Side-chain replacements in a minibinder against a superinfection exclusion protein

The target was a superinfection exclusion protein, or possibly one domain of it.

Target sequence: MSSRIFDLKFRVWHVPQVPGKMFTVEVPTYAEAERLKSSLADYDLFQYENNIKPDYCNASGIQIYQHDLCDAELIEMGLEDRWVDIEDDQDLQDYLDHIRSTGWEIKS

Starting binder, 70 residues: QSREEFLRQAGLVERQVRREVYRAAREPGGDPEAIADRYEEIFRGLDNPELRRMFLEFIREVRAELEALQ

Here is the predicted structure of the unmutated complex.
Amino acid sequence: MSSRIFDLKFRVWHVPQVPGKMFTVEVPTYAEAERLKSSLADYDLFQYENNIKPDYCNASGIQIYQHDLCDAELIEMGLEDRWVDIEDDQDLQDYLDHIRSTGWEIKS
Amino acid sequence: QSREEFLRQAGLVERQVRREVYRAAREPGGDPEAIADRYEEIFRGLDNPELRRMFLEFIREVRAELEALQ
């Protein structure tokens, strides 16, 4: 009997000017997601400070792809897909601990 | 853009700003009032009048919370 393999996949979502459309980028690690999220926010601020944009009003977050969610769970949670928000590193570690407890093997 | 999504995105902006201000309040040498001053200036310049009013009220709330932490 072999373990199921859990591939870590992260996505940054970013709304450069609230209210607006979401821009997303997939990245392979949480550290890359944090860096990208910060860079997008810094770039918005740079544009505002240098009169490239008239306003500064963004929102962003980091998501992890939750392979373990079934379709019924997506419906119950009100999710359109398996990209689920994570708040910080502790939130990520809590989820990974859950995944390990359910028989998945995590590969980075 | 639906009304529900508008309010959701506005709430996310508020949460981000609150986190930034409180982080500055916890850091040695941090200046949370300077952060609040900066956002107040930015929000006064917003083109969207509803967001402008909403966020200026929000900044007043954050300043009151900072004062209560004294």
């Amino acid at each position: 009997m072999s373990s199921r393999i859990f591939d870590l996949k992260f996505r940054v979502w970013h709304v450069p000017q609230v209210p607006g459309k979401m821009f997303t980028v997939e990245v392979p690690t949480y550290a890359e997601a944090e860096r990208l999220k910060s860079s997008l926010a810094d770039y918005d601020l740079f544009q505002y400070e240098n009169n490239i944009k008239p306003d500064y009003c963004n929102a962003s977050g980091i998501q992890i792809y939750q392979h373990d969610l079934c379709d019924a769970e997506l419906i119950e949670m009100g999710l359109e897909d398996r990209w689920v928000d994570i708040e910080d590193d502790q939130d990520l570690q809590d989820y990974l601990d859950h995944i390990r407890s359910t028989g998945w093997e995590i590969k980075s | 853009q639906s009304r529900e999504e508008f309010l959701r995105q506005a709430g996310l902006v508020e949460r981000q700003v609150r986190r930034e201000v409180y982080r500055a309040a916890r850091e040695p040498g941090g200046d949370p009032e300077a952060i609040a001053d900066r956002y107040e200036e930015i929000f006064r310049g917003l083109d969207n009048p509803e967001l402008r009013r909403m966020f200026l009220e929000f900044i007043r709330e954050v300043r009151a919370e900072l004062e209560a932490l004294q």

The target's site included a loop carrying V18, P19 and G20, a second loop from P54 to N58, and the helical residues L45, Y48 and E49. Strand residues such as W13 and S60 also took part, as did the acidic loop residue E87.

All structures and outcomes here were computed, and none was measured. Each variant was made from and compared with the reference, the best design up to that point. Replacements always refer to the binder.

For Q9M+A10P+Y39F, the predicted strength of binding shrank sharply. No reliable complex emerged. Binder Q9 had rested against target V15 and V18 and hydrogen-bonded to the G20 backbone. Methionine lacks that amide, and proline may have disrupted the binder's first helix.

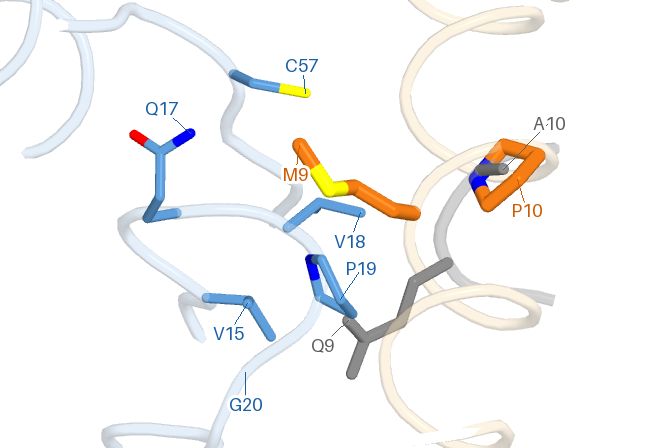
Q9M and A10P laid onto the reference pose near target V15, V18 and G20, with old side chains gray, new ones orange and target residues blue. In every panel, a dashed line is a polar contact in that particular model; only those that persist from model to model count as bonds in the text.

The change F6L+Q9M+D47N was predicted to destabilize binding. Binder L6 still met target P19, and binder N47 kept the backbone hydrogen bond to target D55. However, binder positions 1 and 9 both lost their hydrogen bonds to target G20, a plausible cost.

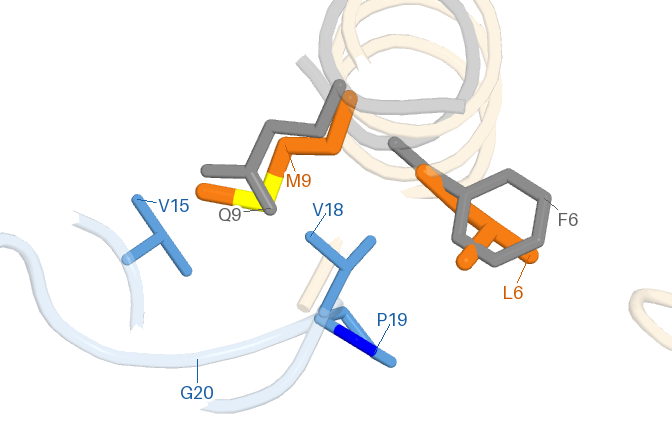
Q9M and F6L beside target V15, V18, P19 and G20.

With F6V+Q9Y+D47H included, the binder was expected to underperform the reference by far. Its placement was uncertain, but the smaller valine may have covered target P19 poorly, and tyrosine may have been too bulky for the glutamine's space.

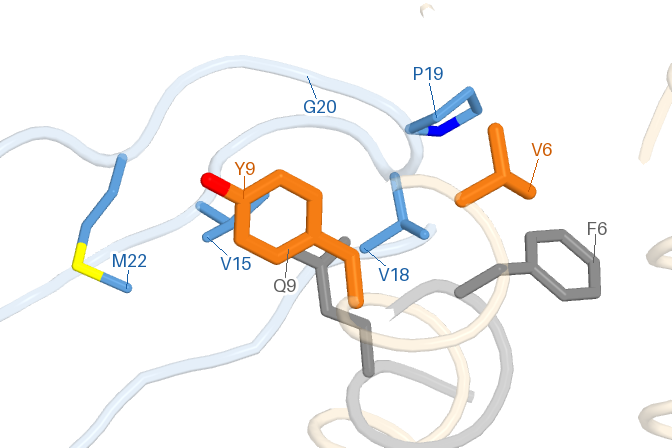
Q9Y and F6V near target V18, P19 and G20.

The Q1F+F6M+I42L variant probably bound more strongly, by prediction, and became the reference. Binder F1 lay along target P19, G20 and K21, trading a hydrogen bond for broader packing. Binder M6 retained target P19, and binder L42 retained target Y48 and Y56. Elsewhere, binder Q16 and R19 gained hydrogen bonds to target N58 and E87, respectively. No single replacement could be credited.

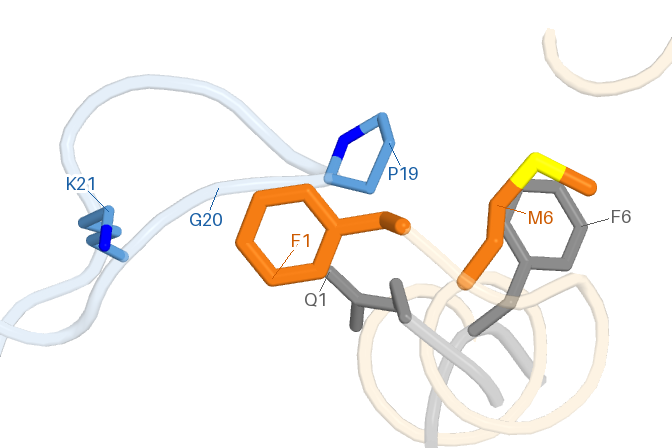
Q1F and F6M beside target P19, G20 and K21.

For L12V+R38P+L42K+L46E, computed affinity showed a steep decline from the reference. No dependable pose was found. Lysine put a charge where leucine had met target Y48 and Y56, glutamate risked repelling target D55, and proline may have distorted the binder's second helix.

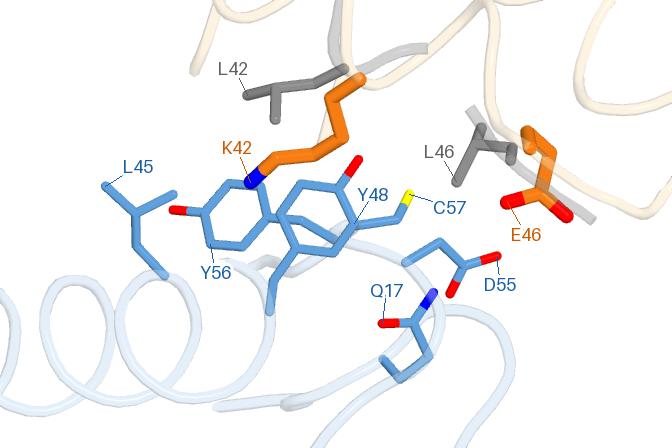
L42K and L46E laid onto the reference pose near target Y48, D55 and Y56.

For L12M+Q16R+R19K, modelled binding strength fell greatly. Binder M12 still touched target W13, and binder K19 kept the salt bridge to target E87, though without arginine's packing. Binder R16 lacked the hydrogen bond to target S60, and binder V13 lost target V18. These modest shifts did not fully explain so large a drop.

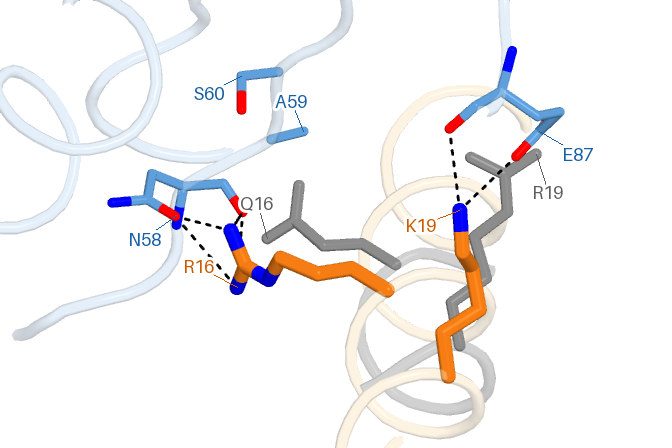
Q16R and R19K with target N58, S60 and E87.

The change F1Q+R15D+G45A was predicted to be neutral for binding and was not kept. Binder Q1 made no lasting contact with the target's P19 loop, while binder positions 15 and 45 remained peripheral. The phenylalanine therefore seemed dispensable in this combination.

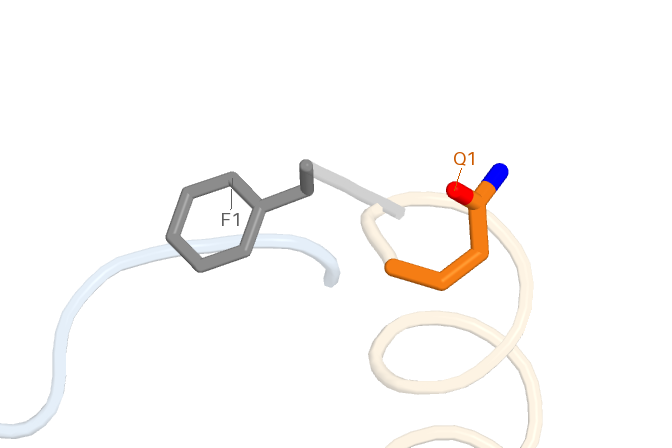
F1Q with the old binder laid onto the new pose and no target residue near enough to draw.

With R15E+Q16H+L42R+D47R included, the binder was expected to underperform the reference. Binder R47 added packing against target P54 and D55. Against that, binder E15 sat near the like-charged target E87, binder H16 lost the hydrogen bonds to target N58 and S60, and binder R42 lost target Y48. Any of these could have contributed.

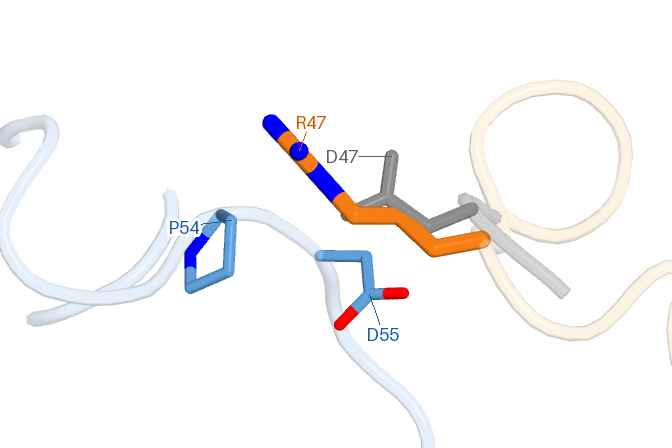
D47R beside target P54 and D55.

The F1Q+R15E+L42Q+G45A variant probably bound less strongly, as modelled. Binder Q42 hydrogen-bonded to target Y56 but left target Y48, which binder A45 now touched. Since the similar F1Q+R15D+G45A had been neutral, losing leucine from this aromatic patch was the likeliest cause.

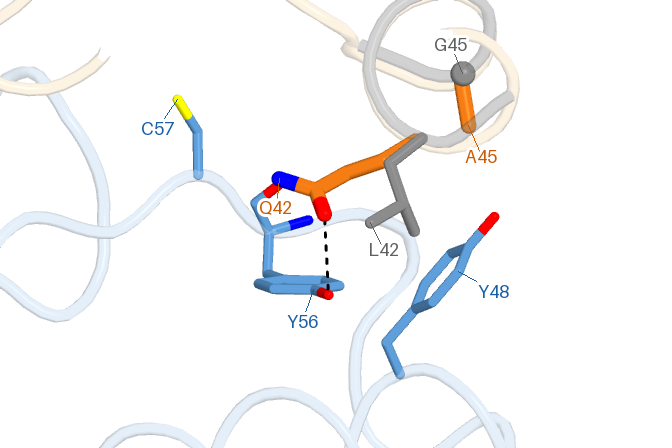
L42Q and G45A near target Y48, Y56 and C57.

For M6I+Q16N+L46M, computed affinity showed a large decline. The shorter binder N16 reached target S60 but no longer N58, while binder M46 added contact with target C57. Binder I6 stayed on target P19, yet binder F1 and Q9 lost target K21 and V15, respectively, suggesting a looser fit there.

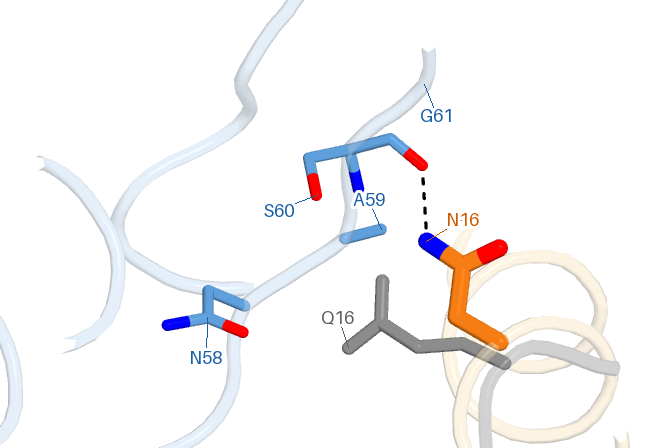
Q16N beside target N58, A59 and S60.

For F1Q+M6E+R19W, the predicted strength of binding shrank. Binder W19 only grazed target E87, where arginine had formed a salt bridge and a hydrogen bond. Binder E6 set a charge against the nonpolar target P19. Either seemed a likelier cause than the previously tolerated F1Q.

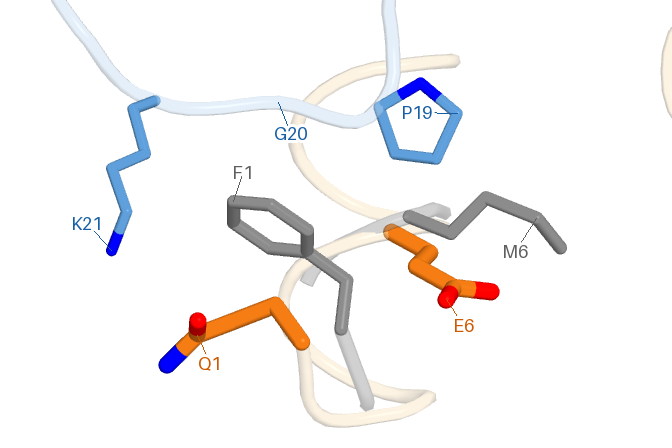
F1Q and M6E near target P19, G20 and K21.

The change Q9M+V13H+F55L was predicted to be strongly destabilizing for binding. The binder could not be placed reliably. Besides removing the amide that bonded to target G20, the variant put a larger, polar histidine where valine had fitted against target V18 and C57, possibly crowding them.

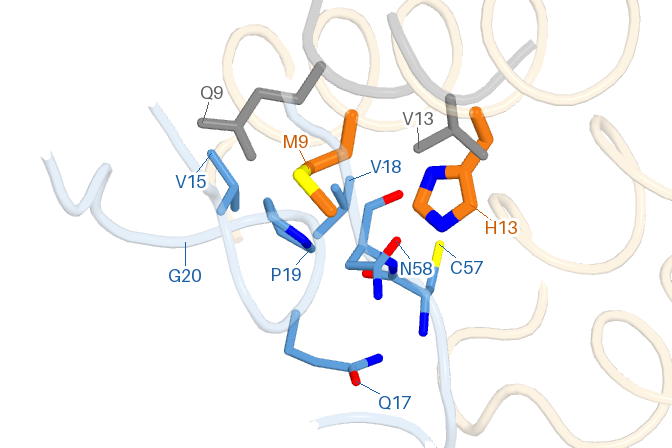
V13H and Q9M laid onto the reference pose near target V18, G20 and C57.

With F1Y+Q9K+L42W+L51I included, the binder was expected to fall far behind the reference. The new contacts were too uncertain to read. Lysine may have been a poor substitute for glutamine beside target V18 and G20, and tryptophan may have overfilled the space at target Y48 and Y56.

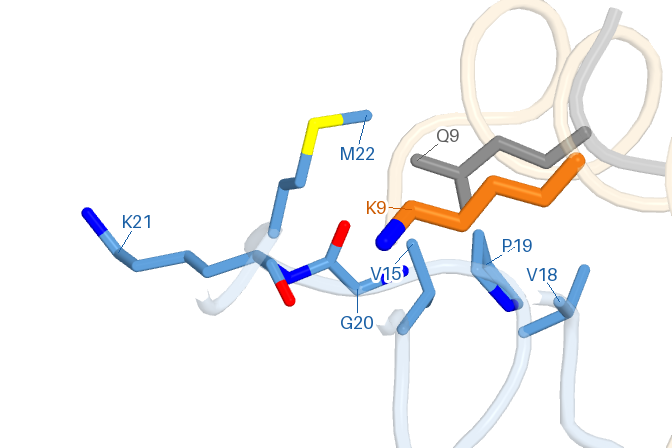
Q9K laid onto the reference pose near target V15, V18 and G20.

The F1Y+Q9V+L46F variant probably bound far less strongly, by prediction, and gave no trustworthy complex. Valine could not supply a side-chain hydrogen bond to target G20, and phenylalanine added bulk beside target D55. The tyrosine's effect could not be separated from these.

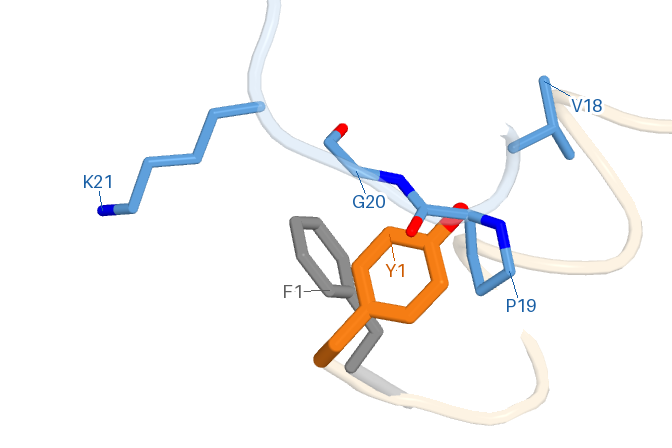
F1Y laid onto the reference pose near target P19, G20 and K21.

For Y39F+F43H+D47L+F55L, computed affinity improved, and this variant became the reference. Binder L47 kept the backbone hydrogen bond to target D55 and packed against target P54 and D55. Removing an aspartate from beside another plausibly relieved repulsion, though this was not isolated. Binder L46 gained contact with target C57 as binder L55 largely withdrew from it. Binder F39 and H43 made no consistent target contact.

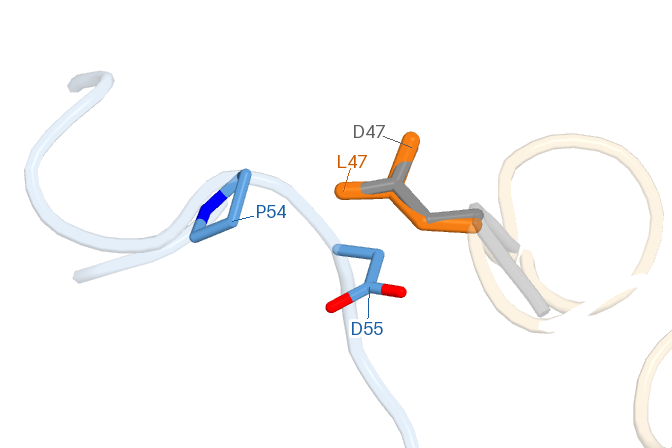
D47L beside target P54 and D55.

For R19E+R38M+L51Y, modelled binding strength dropped sharply, with no credible pose. In the reference, binder R19 and R38 had formed salt bridges with target E87 and E49. Reversing one charge and removing the other presumably broke both pairs, while tyrosine enlarged a side chain resting on target V18.

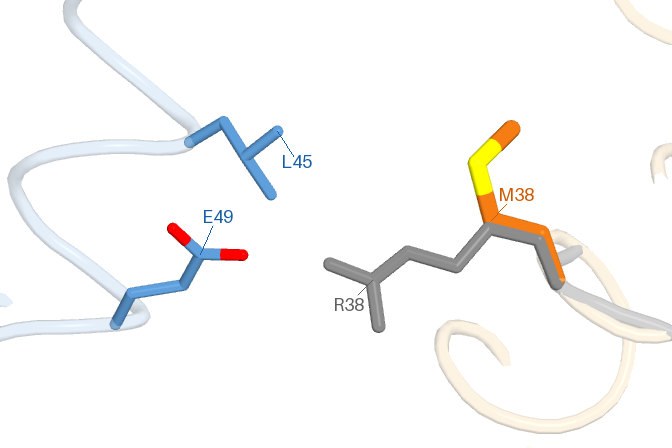
R38M laid onto the reference pose near target L45 and E49.

The change Q16G+M54V+E67A was predicted to stabilize binding and was carried forward as the reference. Glycine gave up the hydrogen bonds to target N58 and S60, and binder positions 54 and 67 had no lasting target contact before or after. The contacts did not explain the gain, but those hydrogen bonds were evidently not essential.

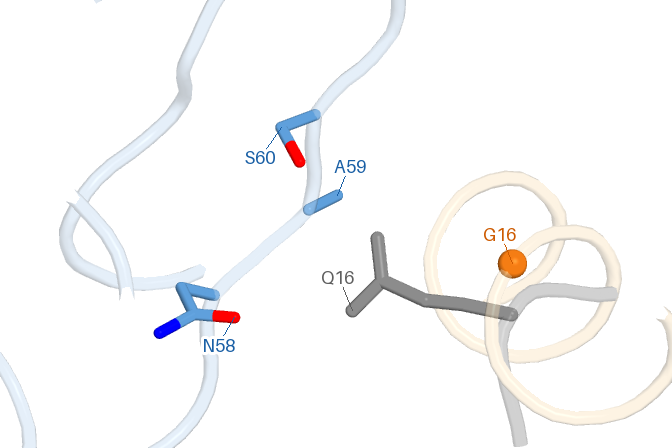
Q16G beside target N58, A59 and S60.

With F1M+V13A+L42I+L47H included, the binder was expected to underperform the reference. Binder H47 added a hydrogen bond to target D55. However, binder M1 lost target K21, binder A13 only brushed target A59, and binder I42 lost target L45. The reduced packing may have outweighed the new bond.

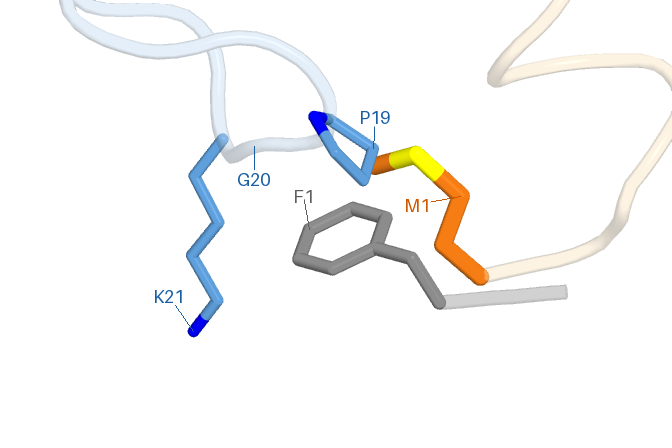
F1M beside target P19, G20 and K21.

The best design overall carried Q1F+F6M+Q16G+Y39F+I42L+F43H+D47L+M54V+F55L+E67A. It was predicted to bind far better than the start, with a confidently modelled interface.

Final sequence: FSREEMLRQAGLVERGVRREVYRAAREPGGDPEAIADRFEELHRGLLNPELRRVLLEFIREVRAELAALQ

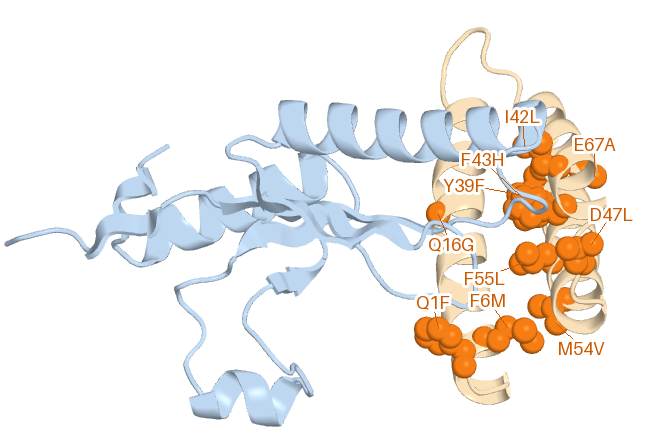
The whole final complex, with the target pale blue, the binder pale orange and side chains that differ from the start as orange spheres.

At the target's V18 to K21 loop, the predictions favored nonpolar cover from binder M6, L51 and, less critically, F1, together with the hydrogen bond from binder Q9 to target G20. Every variant replacing that glutamine fared worse, although each carried other replacements too. Binder L12 and V13 covered target W13 and A59. Leucine was favored at binder position 42, against target L45, Y48 and Y56, and at binder positions 46 and 47, along the target's P54 to C57 stretch, where binder H43 also packed in the final model. Binder R15 and R19 supplied positive charge for target E87, as binder R38 did for target E49. Binder position 16 accepted glycine, whereas variants with arginine, histidine or asparagine there lost ground.

With the caution that replacements always came in groups, the predictions favored avoiding prolines within the binder's helices, polar or oversized side chains at its position 42, and acidic side chains close to target D55 or E87.